# Reading a minibinder's interface with a MIP18 family-like protein

The target is a MIP18 family-like domain-containing protein from Sulfolobaceae, possibly just one domain of it. Its site combines helices and neighboring loops, with both nonpolar and charged side chains.

Target sequence: MGEDLDLIEALSHVIEPESGVPAVKLGLLRIERSEKLRIIYTPPSPFVPPILVIKVAMDIARRIQGAEVIVERYFLGKEINERIKRLGNNGSI

Starting binder, 67 residues: GPTPYRRFLRRNPDFEPDAESVLKVLFIDEDGDPYYDPELVEELSDQDREFVELALEQWERYRRRNQ

A model of the two together, with the target as the first chain:
Amino acid sequence: MGEDLDLIEALSHVIEPESGVPAVKLGLLRIERSEKLRIIYTPPSPFVPPILVIKVAMDIARRIQGAEVIVERYFLGKEINERIKRLGNNGSI
Amino acid sequence: GPTPYRRFLRRNPDFEPDAESVLKVLFIDEDGDPYYDPELVEELSDQDREFVELALEQWERYRRRNQ
């Protein structure tokens, strides 16, 4: 696992689409290092359109190789997390 | 300013989309970009369809800003 500064730099390119501001600057991302690296995304409201939430989650996954991306505090979060996980297995939703 | 999507939610404060139905019409291409299948969207309930269509419109606004 690299340094937090390297992770934060990579994540700085992930843009929250409704505001156009990096998600890091909005405090929407949290880094967890338990048994594996997890990046936790909390959308800025519970009802952000699902397509935008998935776009952000996929942006994170593409930039941080090997990390598990988790959407939290979102009404479709469980279903989105399951689909993102399956993309790592076969590339379809 | 408020988008049509946000206005829909305000008009329907108790609305909760059927998560399985809305997400099954959503796909991710090989580049990781999400899209909706328009034929499947037409099969949704009226409220779920409006929700998905407004969500798609919001994504198109995002794409235009970031291109």

All structures and binding effects described here are computed, not measured. Each mutant is built from the reference, meaning the best design so far, and compared with it. The starting binder is the first reference.

## 1. A19Y and L26W

After A19Y and L26W, the binder is predicted to lose affinity relative to the reference. Its Ala19, in helix 2, rests against target Leu76. Its Leu26, in strand 1, meets target Ile51 and Ile54 and hydrogen-bonds through its backbone to Arg83. The mutant cannot be placed reliably, so crowding by the larger rings is only a possible explanation. Neither swap is kept.

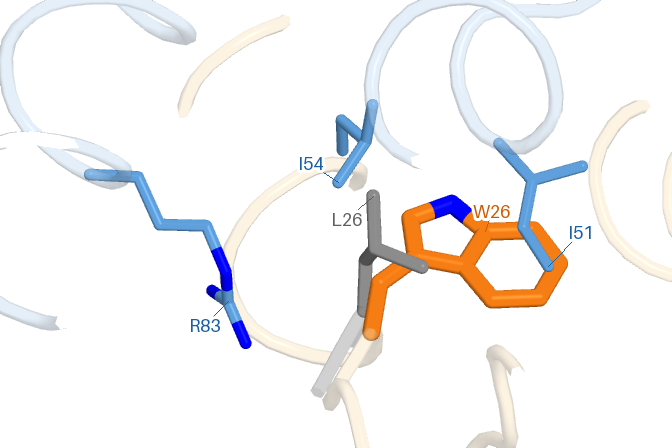
L26W, with the old side chain gray, the new one orange, and target Ile51, Ile54 and Arg83 blue. Each close-up shows one of several predicted models, with close polar atoms joined by dashes; the text goes by what most predictions agree on, which may be fewer bonds.

## 2. L23E and Y62K

The predicted affinity conferred by L23E and Y62K trails that of the reference. Binder Leu23, in helix 2, lies against target Leu76 and Glu79, while Tyr62, in helix 4, covers target Pro17 and Lys55. No dependable complex emerges, but each swap could put like charges together. The reference stays.

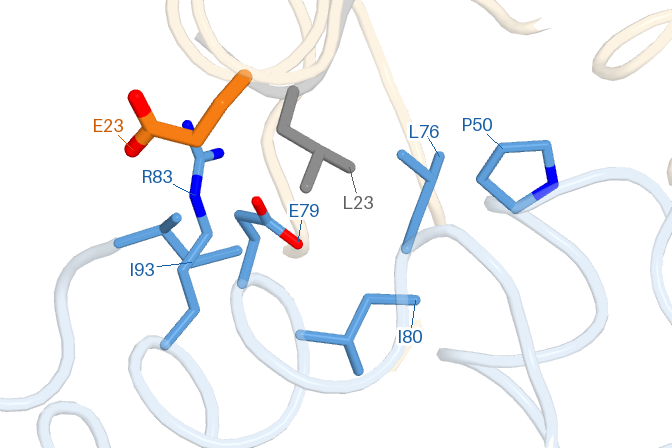
L23E overlaid on the reference pose, near target Leu76, Glu79 and Arg83.

## 3. L23R and K24E

Given L23R and K24E, the binder is expected to bind worse. Its Leu23 backbone hydrogen-bonds to target Arg83, which its Lys24 only grazes. The mutant's placement is uncertain, and it is set aside. Both charges have now fared poorly at position 23, suggesting a nonpolar preference, although neither is tested alone.

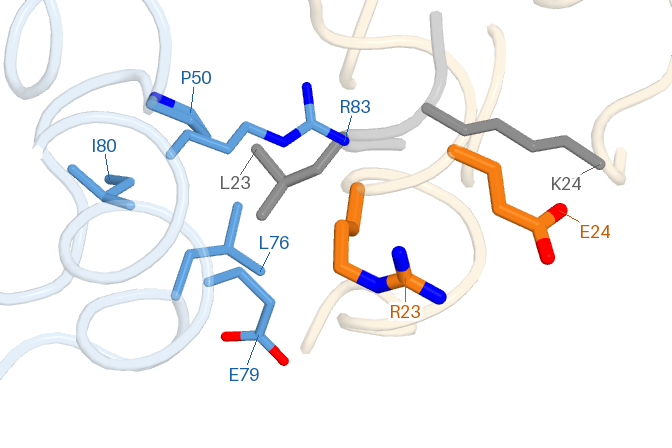
L23R and K24E beside target Leu76, Glu79 and Arg83.

## 4. A19S and F51Y

Relative to the reference, the A19S and F51Y mutant is predicted to bind better. Binder Ser19 only brushes target Leu76, but Tyr51, in helix 4, spans target Pro49 and Pro50, where phenylalanine meets only Pro50. Binder Tyr5 also shifts its hydrogen bond from the target's Phe47 backbone to Glu18. Aromatic rings sit well against proline, which may explain the gain, though neither swap is isolated. This mutant becomes the reference.

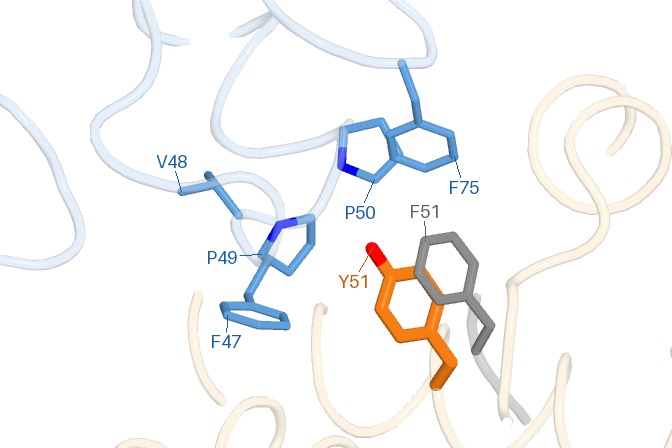
F51Y with target Phe47, Val48, Pro49 and Pro50.

## 5. I28F

After I28F, the binder shows a large loss in computed affinity. Its Ile28, in strand 1, nestles against target Ile54 and Leu87. Phenylalanine is also nonpolar, yet yields no convincing complex, so shape probably matters here. Isoleucine stays.

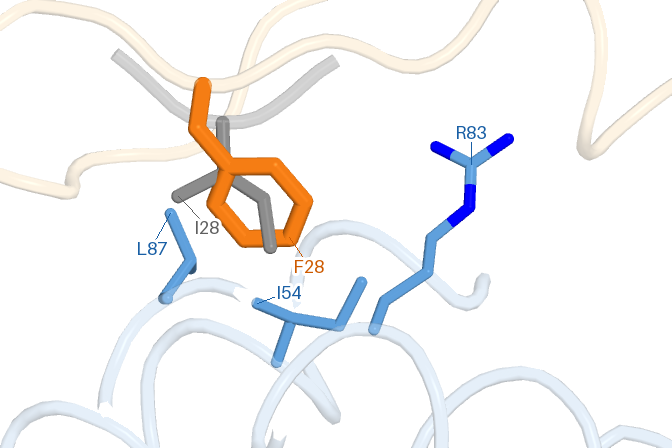
I28F near target Ile54, Arg83 and Leu87.

## 6. Y5K

The modelled affinity with Y5K falls below that of the reference. Binder Tyr5, in helix 1, hydrogen-bonds to target Glu18 and leans on Val48 and Pro49. Lysine finds no lasting partner, and binder Arg6 loses its salt bridge to Glu18. A nearby opposite charge evidently does not guarantee pairing, and the swap is dropped.

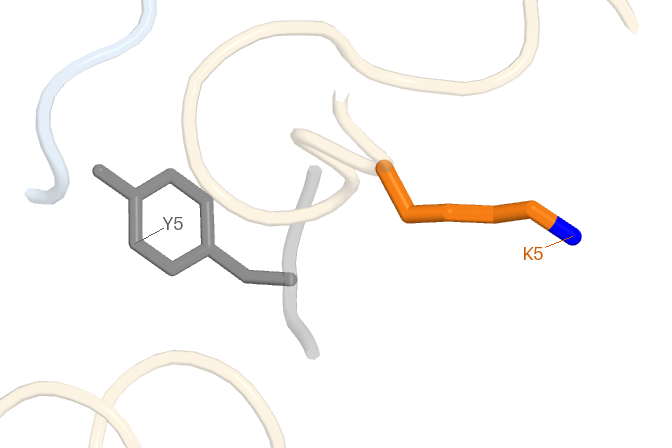
Y5K, with the old binder overlaid on the new pose and no target residue close enough to draw.

## 7. L9F and L26F

If given L9F and L26F, the binder is predicted to bind far worse. Its Leu9, in helix 1, skims target Phe47, whereas its Leu26 sits among target Pro50, Ile51 and Ile54. The mutant has no trustworthy pose and is discarded. As with L26W, an aromatic ring may be too bulky at position 26, but the accompanying swaps cloud both tests.

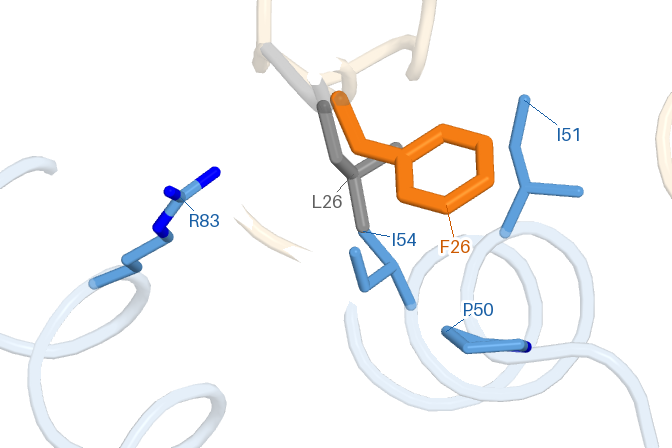
L26F with target Pro50, Ile51, Ile54 and Arg83.

## 8. W59Y

Compared with the reference, W59Y is expected to bind better. Binder Trp59, in helix 4, contacts target Leu52 and Lys55. Tyrosine keeps both and adds Ile51, while binder Tyr5 trades target Val48 for Leu52. The smaller ring may settle more comfortably against this target helix. W59Y is carried forward.

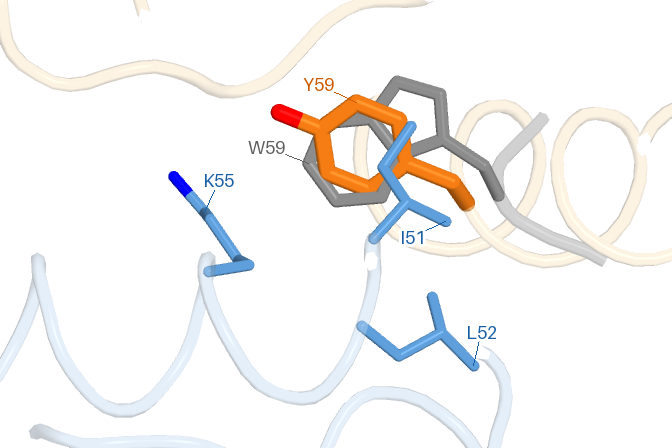
W59Y against target Ile51, Leu52 and Lys55.

## 9. P17E and A55Y

After P17E and A55Y, predicted affinity drops far below the reference. Binder loop position 17 still touches target Phe75, and position 55, in helix 4, still touches target Pro49. Binder Tyr5, however, leaves target Glu18 and Leu52 for Phe47. Lost proline rigidity or added bulk could be responsible, and the contacts do not say which. Both swaps are rejected.

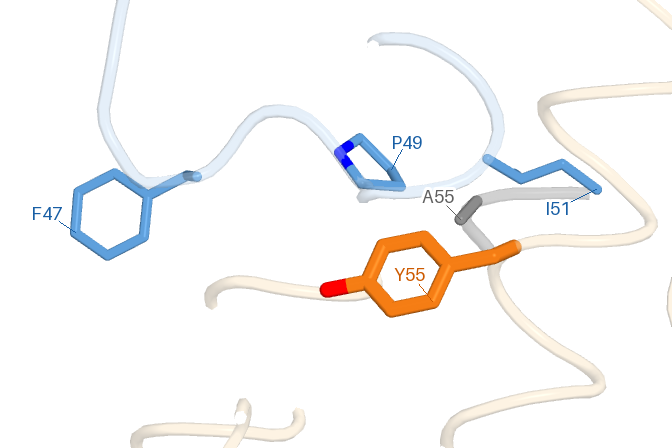
A55Y near target Phe47, Pro49 and Ile51.

## 10. P34N

The computed affinity conferred by P34N lags far behind that of the reference. Binder Pro34, in strand 2, fits against target Ile51, Ile54 and Lys55. Asparagine holds none of these contacts, and the binder shifts on the target. Proline's compact, nonpolar ring appears to help seat the binder, and it is retained.

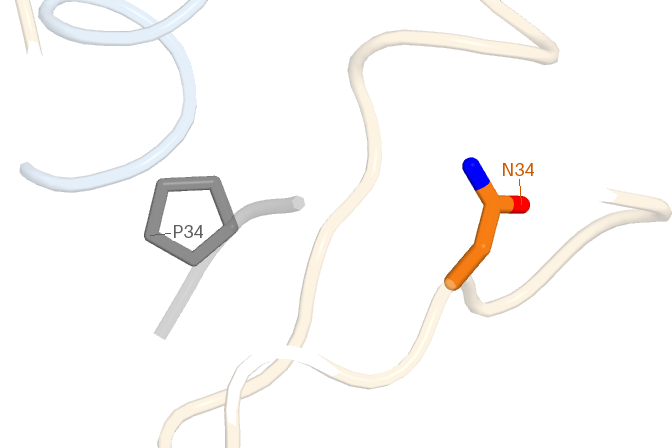
P34N, with the old binder superimposed on the new pose and no target residue within drawing range.

## 11. Y59F

Given Y59F, the binder is expected to bind about as well as before. Its Phe59 meets the same target residues as tyrosine: Ile51, Leu52 and Lys55. The ring therefore seems to matter more than the hydroxyl. The reference keeps Tyr59.

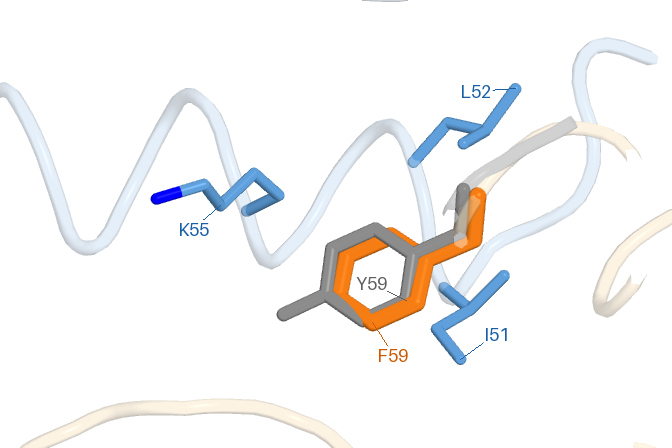
Y59F against target Ile51, Leu52 and Lys55.

## 12. Y51F and Y62W

Relative to the reference, the Y51F and Y62W mutant is predicted to bind worse. Binder Tyr51 by now hydrogen-bonds to the target's Phe47 backbone, a bond that disappears with the hydroxyl. Binder Trp62 keeps target Pro17 and Lys55 but loses Ile15. Either loss could matter, and both tyrosines stay.

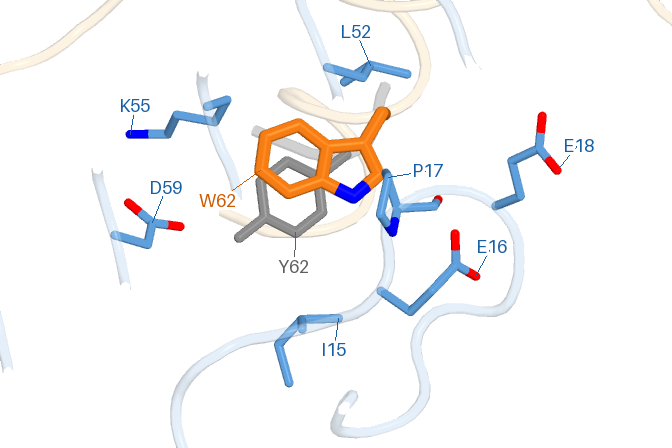
Y62W with target Ile15, Pro17 and Lys55.

## 13. P34F and Y36W

After P34F and Y36W, the binder shows a steep loss in modelled affinity. Its Pro34 and Tyr36, both in strand 2, share target Ile51. Enlarging them may overfill that space, although no reliable pose is available to confirm it. Neither swap survives.

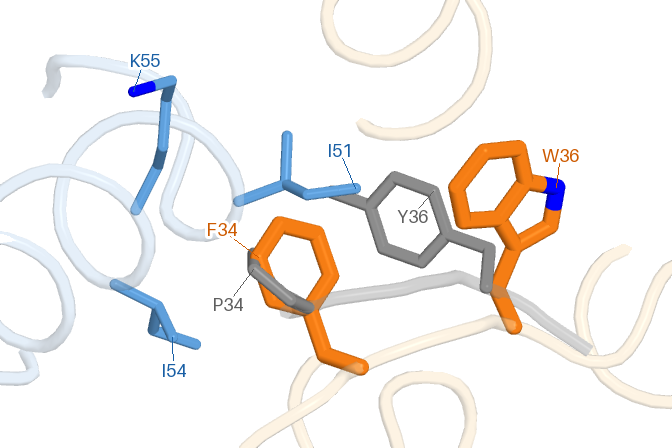
P34F and Y36W near target Ile51, Ile54 and Lys55.

## 14. R65K

The predicted affinity with R65K roughly equals that of the reference. Binder Arg65, late in helix 4, only grazes target Gly20, and lysine makes no persistent contact. There seems little to lose in this charge-preserving swap, and the reference is unchanged.

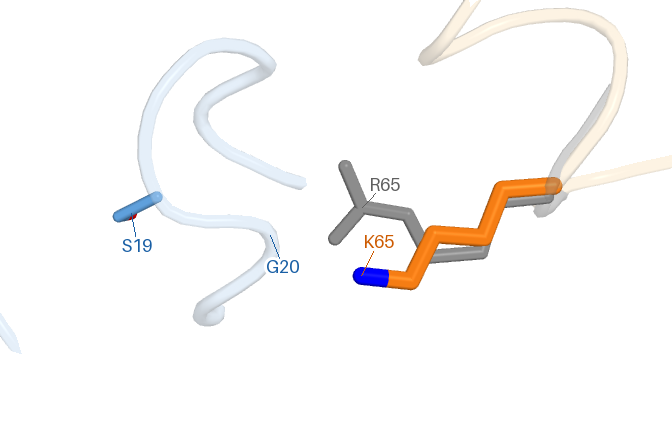
R65K beside target Ser19 and Gly20.

## 15. T3S and N66W

If given T3S and N66W, the binder is predicted to bind far better. Its loop residue 3 brushes target Glu18 before and after. At the end of helix 4, Trp66 lies against target Ile15, which asparagine scarcely reaches. Binder Tyr5 and Arg6 also pick up target Phe47, as Tyr5 releases Glu18 and Leu52. Covering nonpolar Ile15 is a plausible benefit, but the swaps are not tested separately. Both enter the reference.

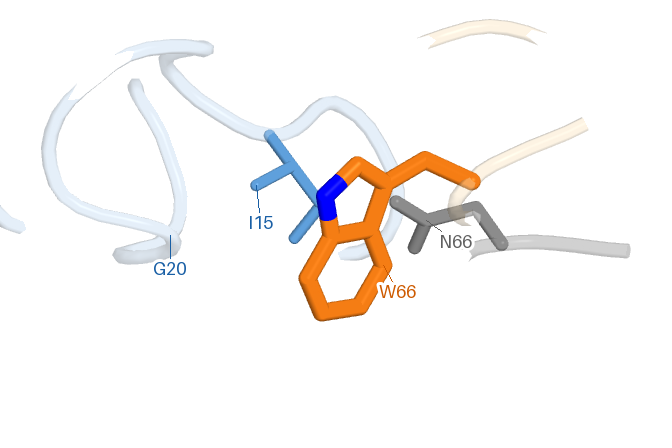
N66W with target Ile15 and Gly20.

## 16. Y5L and R6L

Against the reference, the Y5L and R6L mutant is expected to bind about the same. Binder Leu5 keeps target Pro49 but loses Phe47, and binder Leu6 gives up both Phe47 and the salt bridge to target Glu18. These contacts seem dispensable here, and leucine may preserve nonpolar packing that Lys5 cannot. The swaps are not adopted.

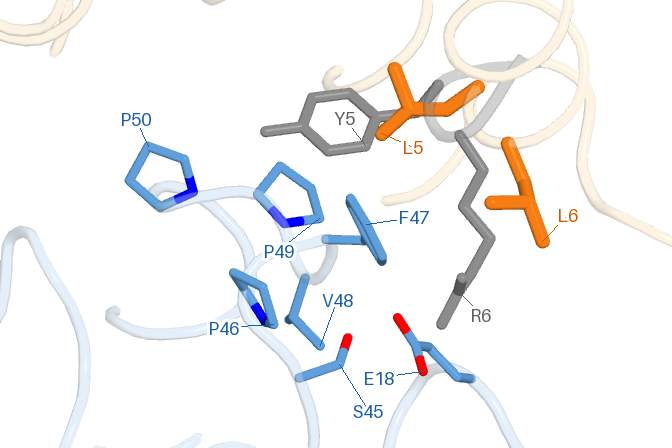
Y5L and R6L near target Glu18, Phe47 and Pro49.

## 17. D18M and Y36F

After D18M and Y36F, computed affinity falls sharply. Binder loop residue 18 still rests on target Phe75 and Leu76, and binder residue 36 on target Ile51, so the contacts do not explain the loss. The original polar groups might support the binder's own fold. The reference stands.

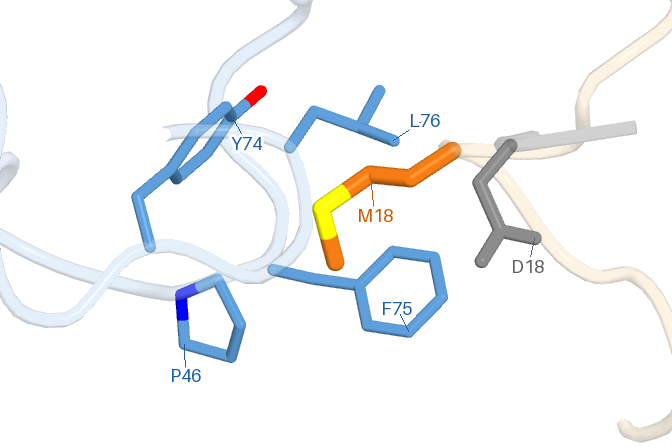
D18M beside target Phe75 and Leu76.

## 18. L54S and A55G

The predicted affinity conferred by L54S and A55G exceeds that of the reference. In binder helix 4, Leu54 has no stable target contact and Ala55 presses on target Pro49. After the swaps, Ser54 lightly touches Pro49, and Gly55 skims target Pro49, Ile51 and Leu52. Binder Ser3 gains a hydrogen bond to target Glu18, and Tyr5 one to the target's Phe47 backbone, though some packing elsewhere is lost. Smaller residues may let the helix settle closer. Both swaps are kept.

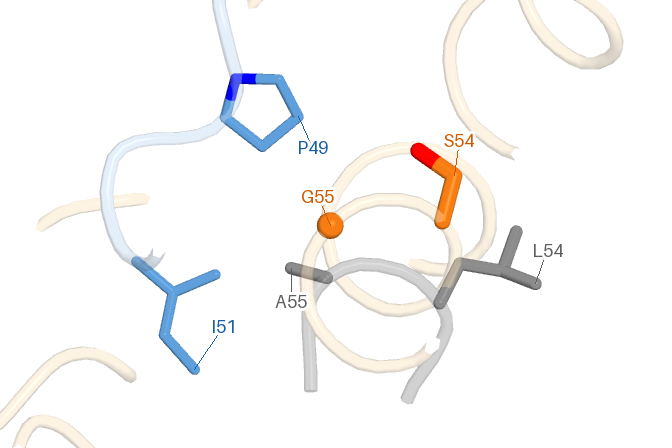
A55G and L54S with target Pro49 and Ile51.

## What the target wants

The best design carries T3S, A19S, F51Y, L54S, A55G, W59Y and N66W. It is predicted to bind far better than the start, with a confidently modelled interface.

Final sequence: GPSPYRRFLRRNPDFEPDSESVLKVLFIDEDGDPYYDPELVEELSDQDREYVESGLEQYERYRRRWQ

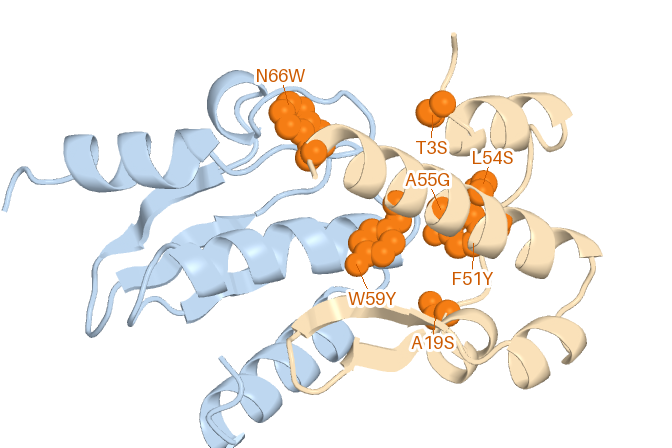
The final complex, with the target pale blue, the binder pale orange and side chains that differ from the start as orange spheres.

The predictions favor nonpolar, nonaromatic side chains at binder Leu23, Leu26, Ile28 and Pro34, which together cover target Ile51, Ile54, Leu76 and Leu87. Around them, the binder's backbone hydrogen-bonds to target Arg83 and Arg62, and its Asp33 forms a salt bridge with Arg62.

Along binder helix 4, they favor Tyr51 for target Pro49, Pro50 and the adjacent backbone, tyrosine or phenylalanine at 59, and Tyr62 over target Ile15, Pro17 and Lys55. Binder Gln58 adds a hydrogen bond to the target's Pro17 backbone. Small residues at binder positions 54 and 55 are favored as a pair, as are Ser3 and Trp66, although Trp66 is not among the final model's main contacts. Position 5 appears to need a side chain that can rest on target Pro49.

The clearest things to avoid in the binder are phenylalanine at 28, asparagine at 34 and lysine at 5. With less certainty, because the swaps come in pairs, the predictions also disfavor charge at 23, aromatic bulk at 26, 34 or 55, and replacing Asp18 and Tyr36 together.